Substitutions in a minibinder against RimM

The target was ribosome maturation factor RimM from Eubacteriales, possibly a single domain of it.

Target sequence: MLAPYLLIGEITRPQGIRGEVKLRHYTDDPSRFETLEQVFVEKDGGYAPLVITGCRVHKDDVFLSLQGVADRDGAEKLRGLKLYVDRANARELTEDEVFIADILGAKAFDTQGNPIGTLREVLTPGSVDVFVLDTPRGTLMVPALKTVLLDIDPAQGKIVMDETRLEEVGLYEDRNSDAVSPDV

Starting binder: QEFVRIEEPDEDDDMLEMIMKWIKSLMIFLMKLMEDDSSHDDDDAERYRRRIRIFLRKLMRLMRSQ

This is the structural model for those sequences.
């Protein structure tokens, strides 16, 4: 199911005394913030715009100035605030890429249409990413490889996996594998 | 992270190499989680630490079977 807004960062702390904030960003290129005119925040069950009045990018650090935030006290109130973009300002994806927000909760099936589970989380360790699924047999971890993930349809919330490759490289977490036998 | 890339594996479908790439990816992830223990949310950090312990236990079992 396609998300209307995509998470790109989170305010971690104030910077200085004039209302600037430091971000933890989730982008592959922090200079994107230099061209954004606004970001969005969750408010009252929806999303509200937050206008960017300035941006500084220093190596991997992003600092924003925001409309209506002129001092450190104002910046401090924004600590922990998650920042989103609308889809018109989303990163352009290659054919091998998919937004994580669009596939969370997707249903996974094998090539014969048998259900496998539901995508709960994507782990991004910096090399091969990991799909984490909830299944009736427990938590299943799957590497994000084209030989395993045969099709991803974000609009329908559907993933097709090769059951043979999944048997070879998938890792099940046993729910009760550490259970201790009771004494008499 | 905003998106995930679905990788093409090497043309030679060597099962051992795929497993080693998989283990390397998990080890890098686990190292990053252990290194950044001062994350912004204690509940998130505790959830990740629990997962790290489970993953490490499974990796140790896999390494011993070799």
């Amino acid at each position: 199911m396609l998300a209307p807004y995509l998470l790109i960062g989170e305010i971690t702390r104030p910077q200085g005394i004039r209302g600037e904030v430091k971000l933890r960003h989730y982008t592959d290129d922090p200079s994107r913030f230099e061209t954004l005119e606004q970001v969005f925040v969750e408010k009252d069950g929806g999303y509200a715009p937050l206008v960017i009045t300035g941006c500084r990018v220093h190596k991997d650090d992003v600092f924003l100035s925001l409309q209506g935030v002129a001092d450190r006290d104002g910046a401090e109130k924004l600590r922990g605030l998650k920042l989103y973009v609308d889809r018109a300002n989303a990163r352009e994806l290659t054919e091998d890429e998919v937004f994580i927000a669009d596939i969370l909760g997707a249903k996974a099936f094998d090539t014969q249409g048998n259900p496998i589970g539901t995508l709960r989380e994507v782990l991004t360790p910096g090399s091969v990413d990991v799909f984490v699924l909830d299944t009736p047999r427990g938590t299943l971890m799957v590497p994000a490889l084209k030989t395993v993930l045969l099709d991803i349809d974000p609009a329908q919330g559907k993933i097709v996996m090769d059951e043979t490759r999944l048997e070879e490289v998938g890792l099940y977490e046993d729910r009760n594998s550490d259970a201790v036998s009771p004494d008499v | 992270q905003e998106f995930v890339r679905i990788e093409e594996p090497d043309e030679d479908d060597d099962m051992l190499e795929m497993i080693m790439k998989w283990i390397k990816s998990l080890m890098i992830f686990l190292m990053k989680l252990m290194e950044d223990d001062s994350s912004h949310d204690d509940d998130d950090a505790e959830r990740y630490r629990r997962r790290i312990r489970i993953f490490l236990r499974k990796l140790m079992r896999l390494m011993r079977s070799q």

All structures were computed rather than measured, as was every verdict on whether binding rose, fell or held.

1. The first candidate combined V4→N and K32→Y. V4, in the binder's strand, paired backbones with target V98 and packed against I100, V122, D129 and F131. K32, in the first helix, hydrogen-bonded to the backbone of target P125. The candidate was a poorer predicted binder and could not be placed reliably. A polar amide probably suited V4's largely hydrophobic pocket badly, though K32→Y may have contributed.

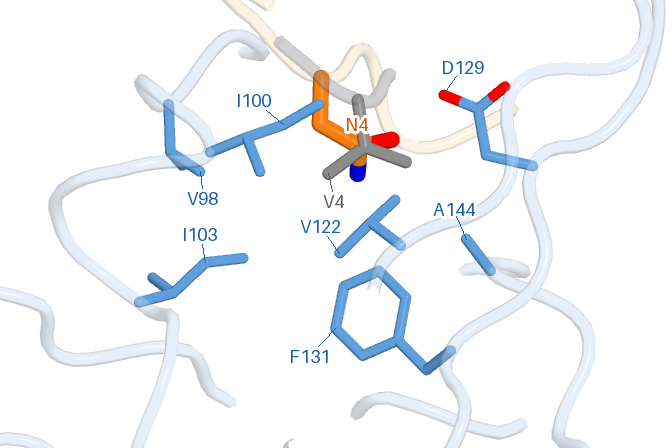
V4→N near target V98, I100, V122 and F131, with the old side chain gray, the new one orange and target residues blue. These views use one predicted model apiece and draw its polar contacts as dashes; some don't hold up in repeat predictions, and the text doesn't count them.

2. Next came E8→Q, at a loop residue lying against target K146, and R57→Q, at a second-helix residue with no steady target contact. Predicted binding was essentially unchanged, and the starting design remained the incumbent. Q8 only grazed K146 and Q57 found no lasting partner, so neither charge appeared essential.

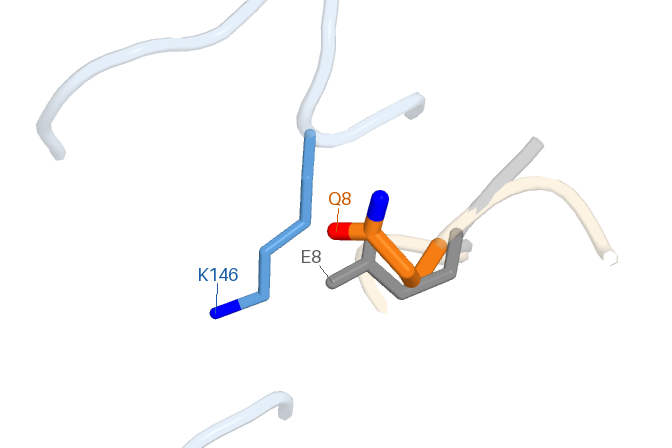
E8→Q beside target K146.

3. This candidate carried E2→M, K32→D and K58→D. E2 made backbone hydrogen bonds with target Y26 and I100, a salt bridge with R32 and contact with F99. Binder K32 bonded to target P125, and K58, in the second helix, lay against L171. The modelled interface deteriorated, leaving no trustworthy pose. Replacing two lysines with aspartates may have repelled an acidic target, but the three effects could not be separated.

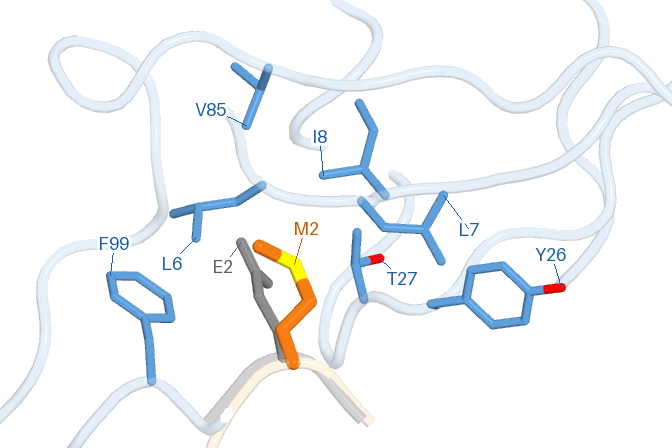
E2→M near target L7, Y26 and F99.

4. W22→M and R51→F altered both helices. W22 packed against target V130, M141, V142 and P143 and hydrogen-bonded to the V169 backbone. R51 formed a salt bridge with target E121 but sat near the like-charged R120. The result was a better predicted binder and became the incumbent. M22 kept those four packing partners without the hydrogen bond, while F51 packed against target T139, M141, L171, Y172 and E173. Covering this patch with a ring and removing a repulsion plausibly helped, although neither substitution was tested alone.

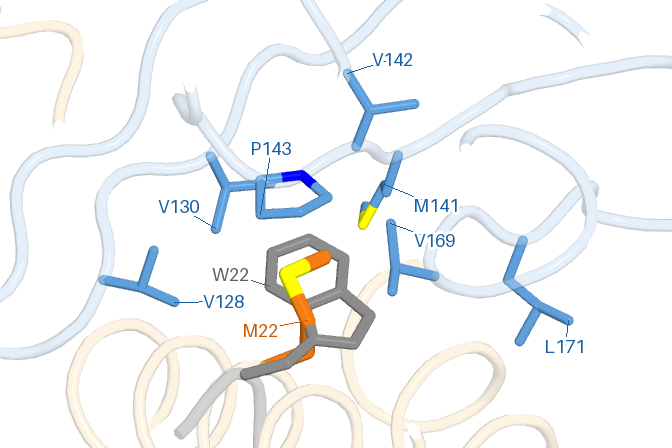
W22→M among target V130, M141, V142, P143 and V169.

5. M15→T and F29→N replaced first-helix residues that rested on target E168 and L123, respectively. The modelled interface held level, and the incumbent stayed. Both contacts survived; T15 added a hydrogen bond to target R165, and N29 one to the P125 backbone. Binder K32 lost its bond to that backbone and S25 its bond to the S127 side chain, so gains and losses may have cancelled.

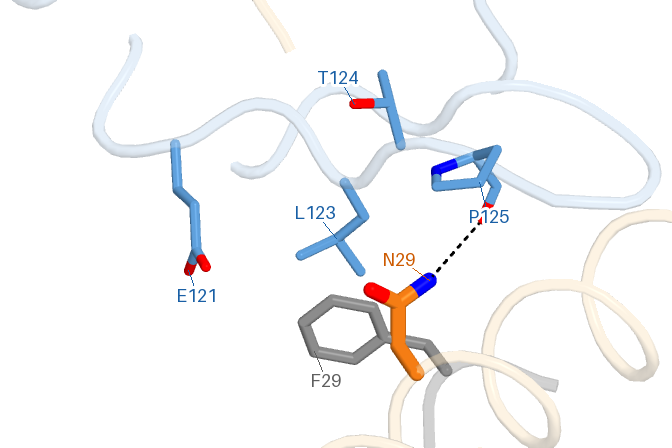
F29→N near target L123 and P125.

6. P9→V, S25→G and I54→M came together. Loop residue P9 touched target T147. S25, in the first helix, hydrogen-bonded to target S127 and the V128 backbone, while I54, in the second, packed against L171. The modelled interface deteriorated. V9 moved to target L145 and M54 reached M141, L171 and E173, but G25 merely brushed P125, and binder M22 lost target M141 and V142. Glycine, which lacks the hydroxyl and destabilizes helices, was a plausible cause.

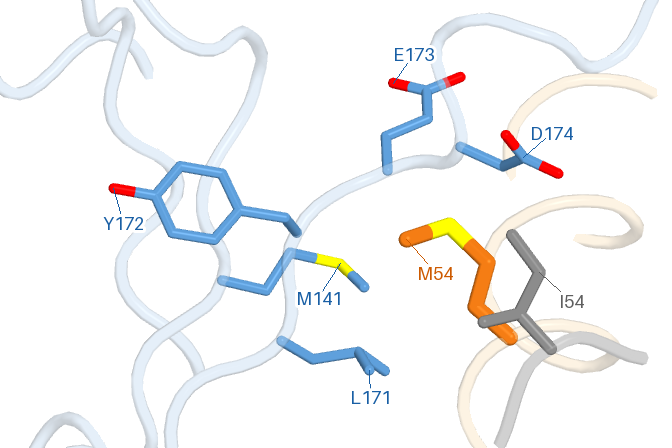
I54→M near target M141, L171 and E173, with the old binder laid onto the new pose.

7. F3→A and F51→I shrank two aromatic side chains. F3, in the strand, contacted target D28, R91, L93, E97 and F99, and F51 covered the patch around target M141 and L171. This made a poorer predicted binder. A3 retained only F99, and I51 only M141 and E173. The lost packing probably explained the decline, though each site's share was unknown.

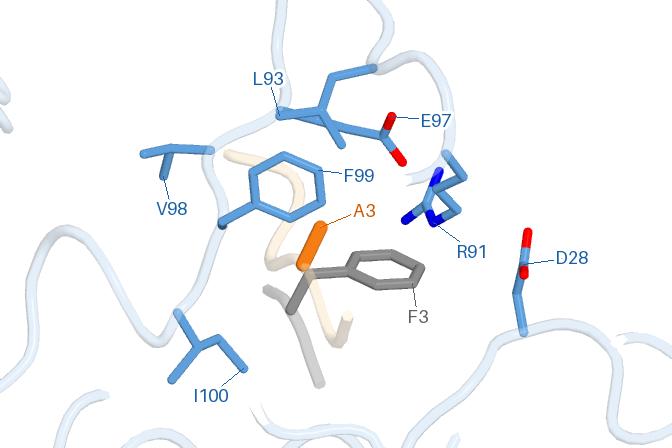
F3→A near target D28, R91, L93, E97 and F99.

8. S25→M was paired with K58→E. S25 bonded to the target's S127–V128 loop, while K58 lay against L171 and now bonded to the backbones of E167 and E168. The candidate was a far poorer predicted binder, with no dependable placement. Methionine may have crowded the loop. Glutamate could not donate lysine's hydrogen bonds and brought negative charge toward an acidic stretch, as aspartate had in candidate 3.

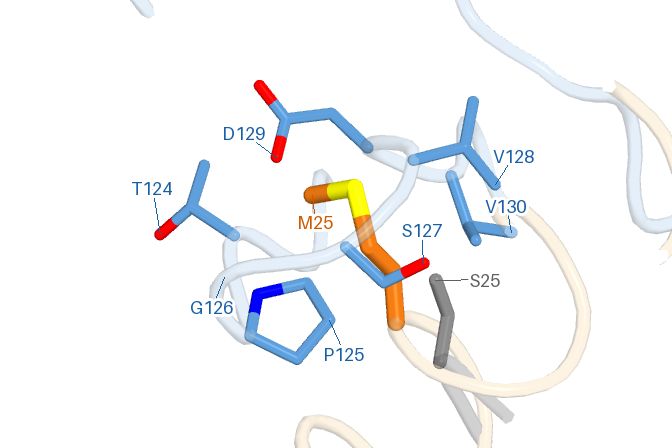
S25→M beside target residues T124 to V130, with the variant laid onto the earlier design's pose.

9. Q1→R changed the terminal residue, which touched target I100 and hydrogen-bonded to T124, and M15→L changed the one resting on target E168. Predicted binding stayed about the same, so neither was kept. R1 only skimmed target Y26, I100 and T124, while L15 preserved the E168 contact. Both positions seemed tolerant.

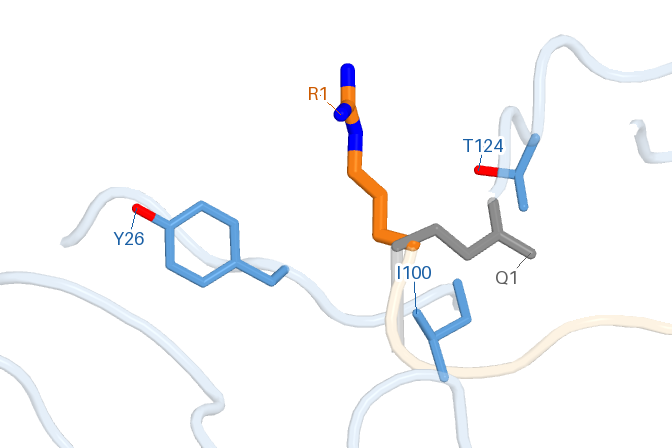
Q1→R near target Y26, I100 and T124.

10. S25→D was accompanied by Y48→F and R50→M in the second helix. S25 held target S127 and V128, Y48 packed against L123 and M141, and R50 formed a salt bridge with E173. The modelled interface deteriorated. D25 bonded to S127 but shifted from V128 toward P125 and G126. F48 and M50 kept only faint contact with L123 and E173, respectively, and binder M22 lost target M141. Several weakened contacts probably added up.

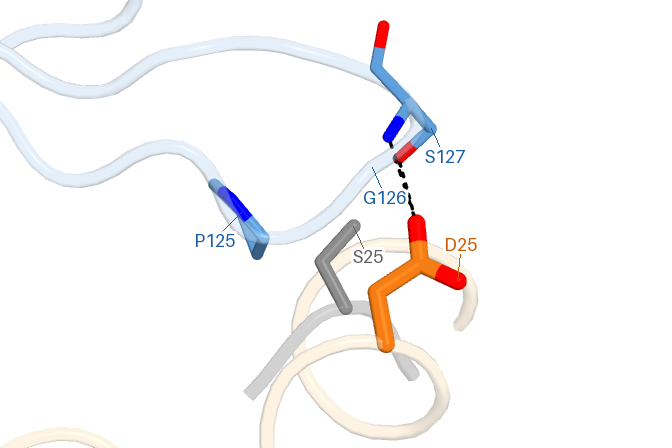
S25→D beside target P125, G126 and S127, with the old binder laid onto the new pose.

11. M18→I and F29→Y both lay in the first helix, where M18 packed against target L145 and V169 and F29 against L123. The modelled interface improved, making this the incumbent. I18 kept both partners and added P143. Y29 stayed on L123 and hydrogen-bonded to target E121, the former partner of binder R51. Either extension of the existing contacts could have helped, even though binder S25 lost its bond to target S127.

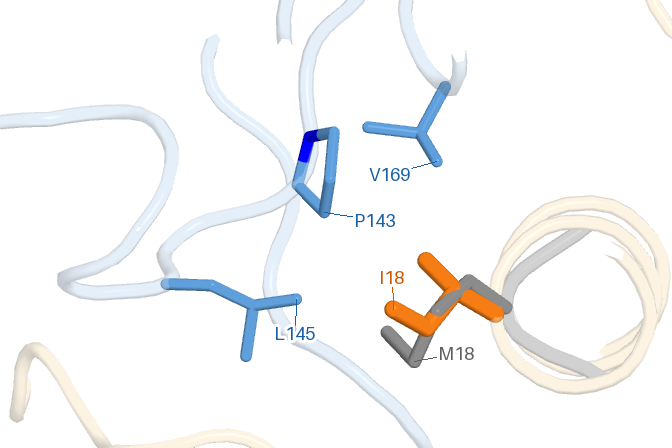
M18→I among target P143, L145 and V169.

12. F3→L and V4→T modified the strand, where F3 spread across five target residues and V4 occupied the pocket at target I100, V122 and F131. A poorer predicted binder resulted. L3 lost target D28 and L93, while T4 kept the backbone pairing and hydrogen-bonded to D129. As in candidates 7 and 1, a smaller residue at position 3 or a polar one at position 4 seemed costly.

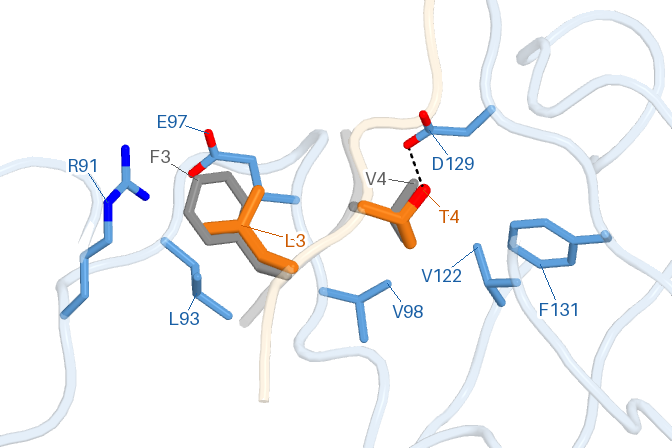
V4→T and F3→L near target R91, L93, E97, V122, D129 and F131.

13. This candidate combined E2→N, M15→P and I54→M. E2 bridged to target R32 but sat near the like-charged D28, M15 touched E168, and I54 touched L171. It was a better predicted binder and took over as the incumbent. N2 gave up the salt bridge, escaped the repulsion and bonded to the backbones of target L7, Y26 and I100. P15 made only glancing contacts, and M54 stayed on L171. Binder E8 and D13 gained salt bridges to target K146 and R165. The neutral amide may have fitted better, or proline near the helix start may have repositioned the preceding loop.

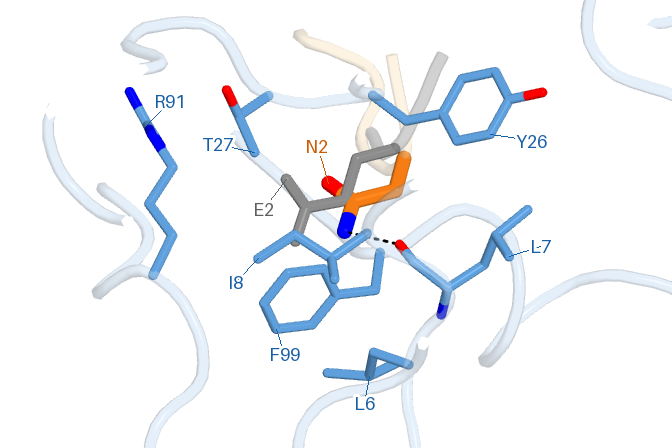
E2→N near target L7, Y26 and F99.

14. E7→S and I52→Y followed. Loop residue E7 made backbone hydrogen bonds with target A144 and K146; I52, in the second helix, had no consistent target contact. The modelled interface deteriorated. S7 kept both bonds and Y52 did not engage the target, so their own contacts offered no explanation. Binder M22 lost target V130 and Y48 lost L123 and M141, suggesting that the bulky tyrosine had shifted the helices.

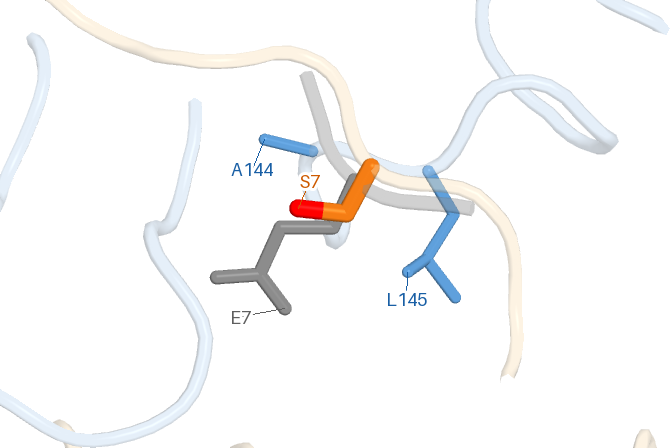
E7→S beside target A144 and L145.

15. E7→S was tried again, with L62→K near the end of the second helix. E7 held the same backbone bonds, and L62 had no steady target partner. Predicted binding was comparable, and the incumbent stood. S7 again preserved the bonds, while K62 just reached target E168. Serine's apparent harmlessness here pointed to I52→Y as the likelier problem in candidate 14.

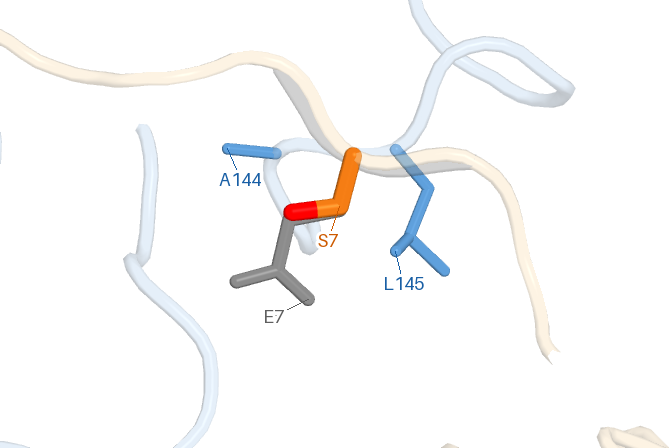
E7→S near target A144 and L145.

Candidate 13 was the best overall, a far better predicted binder than the starting design, with a confidently modelled interface. It carried E2→N, M15→P, M18→I, W22→M, F29→Y, R51→F and I54→M.

Final binder: QNFVRIEEPDEDDDPLEIIMKMIKSLMIYLMKLMEDDSSHDDDDAERYRRFIRMFLRKLMRLMRSQ

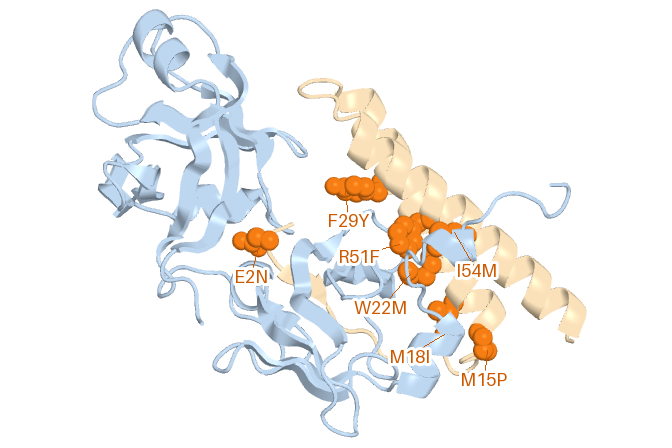
The final complex, with the target pale blue, the binder pale orange and side chains that differ from the start as orange spheres.

The predictions favored a strand anchored by backbone pairing, with a large aromatic at binder position 3 and a nonpolar valine at 4. Binder I6, never varied, packed against target F131, L145, L149 and I152. Asparagine suited position 2, while position 7 apparently contributed through its backbone.

In the helices, they favored hydrophobic coverage of target M141, P143 and L171 by binder I18, M22 and F51. Polar contacts completed the interface: a small serine at 25 against target V128, tyrosines at 29 and 48 bonded to E121, R50 paired with E173, and lysines at 32 and 58 bonded to target backbone. Binder positions 1 and 15 looked permissive, and methionine at 54 appeared in both a poorer and a better candidate.

They argued against shrinking binder F3 or F51, making position 4 polar, replacing S25 or K32, putting an acid at 58, or adding bulk at 52. Because the substitutions always came in combinations, these preferences remained inferences.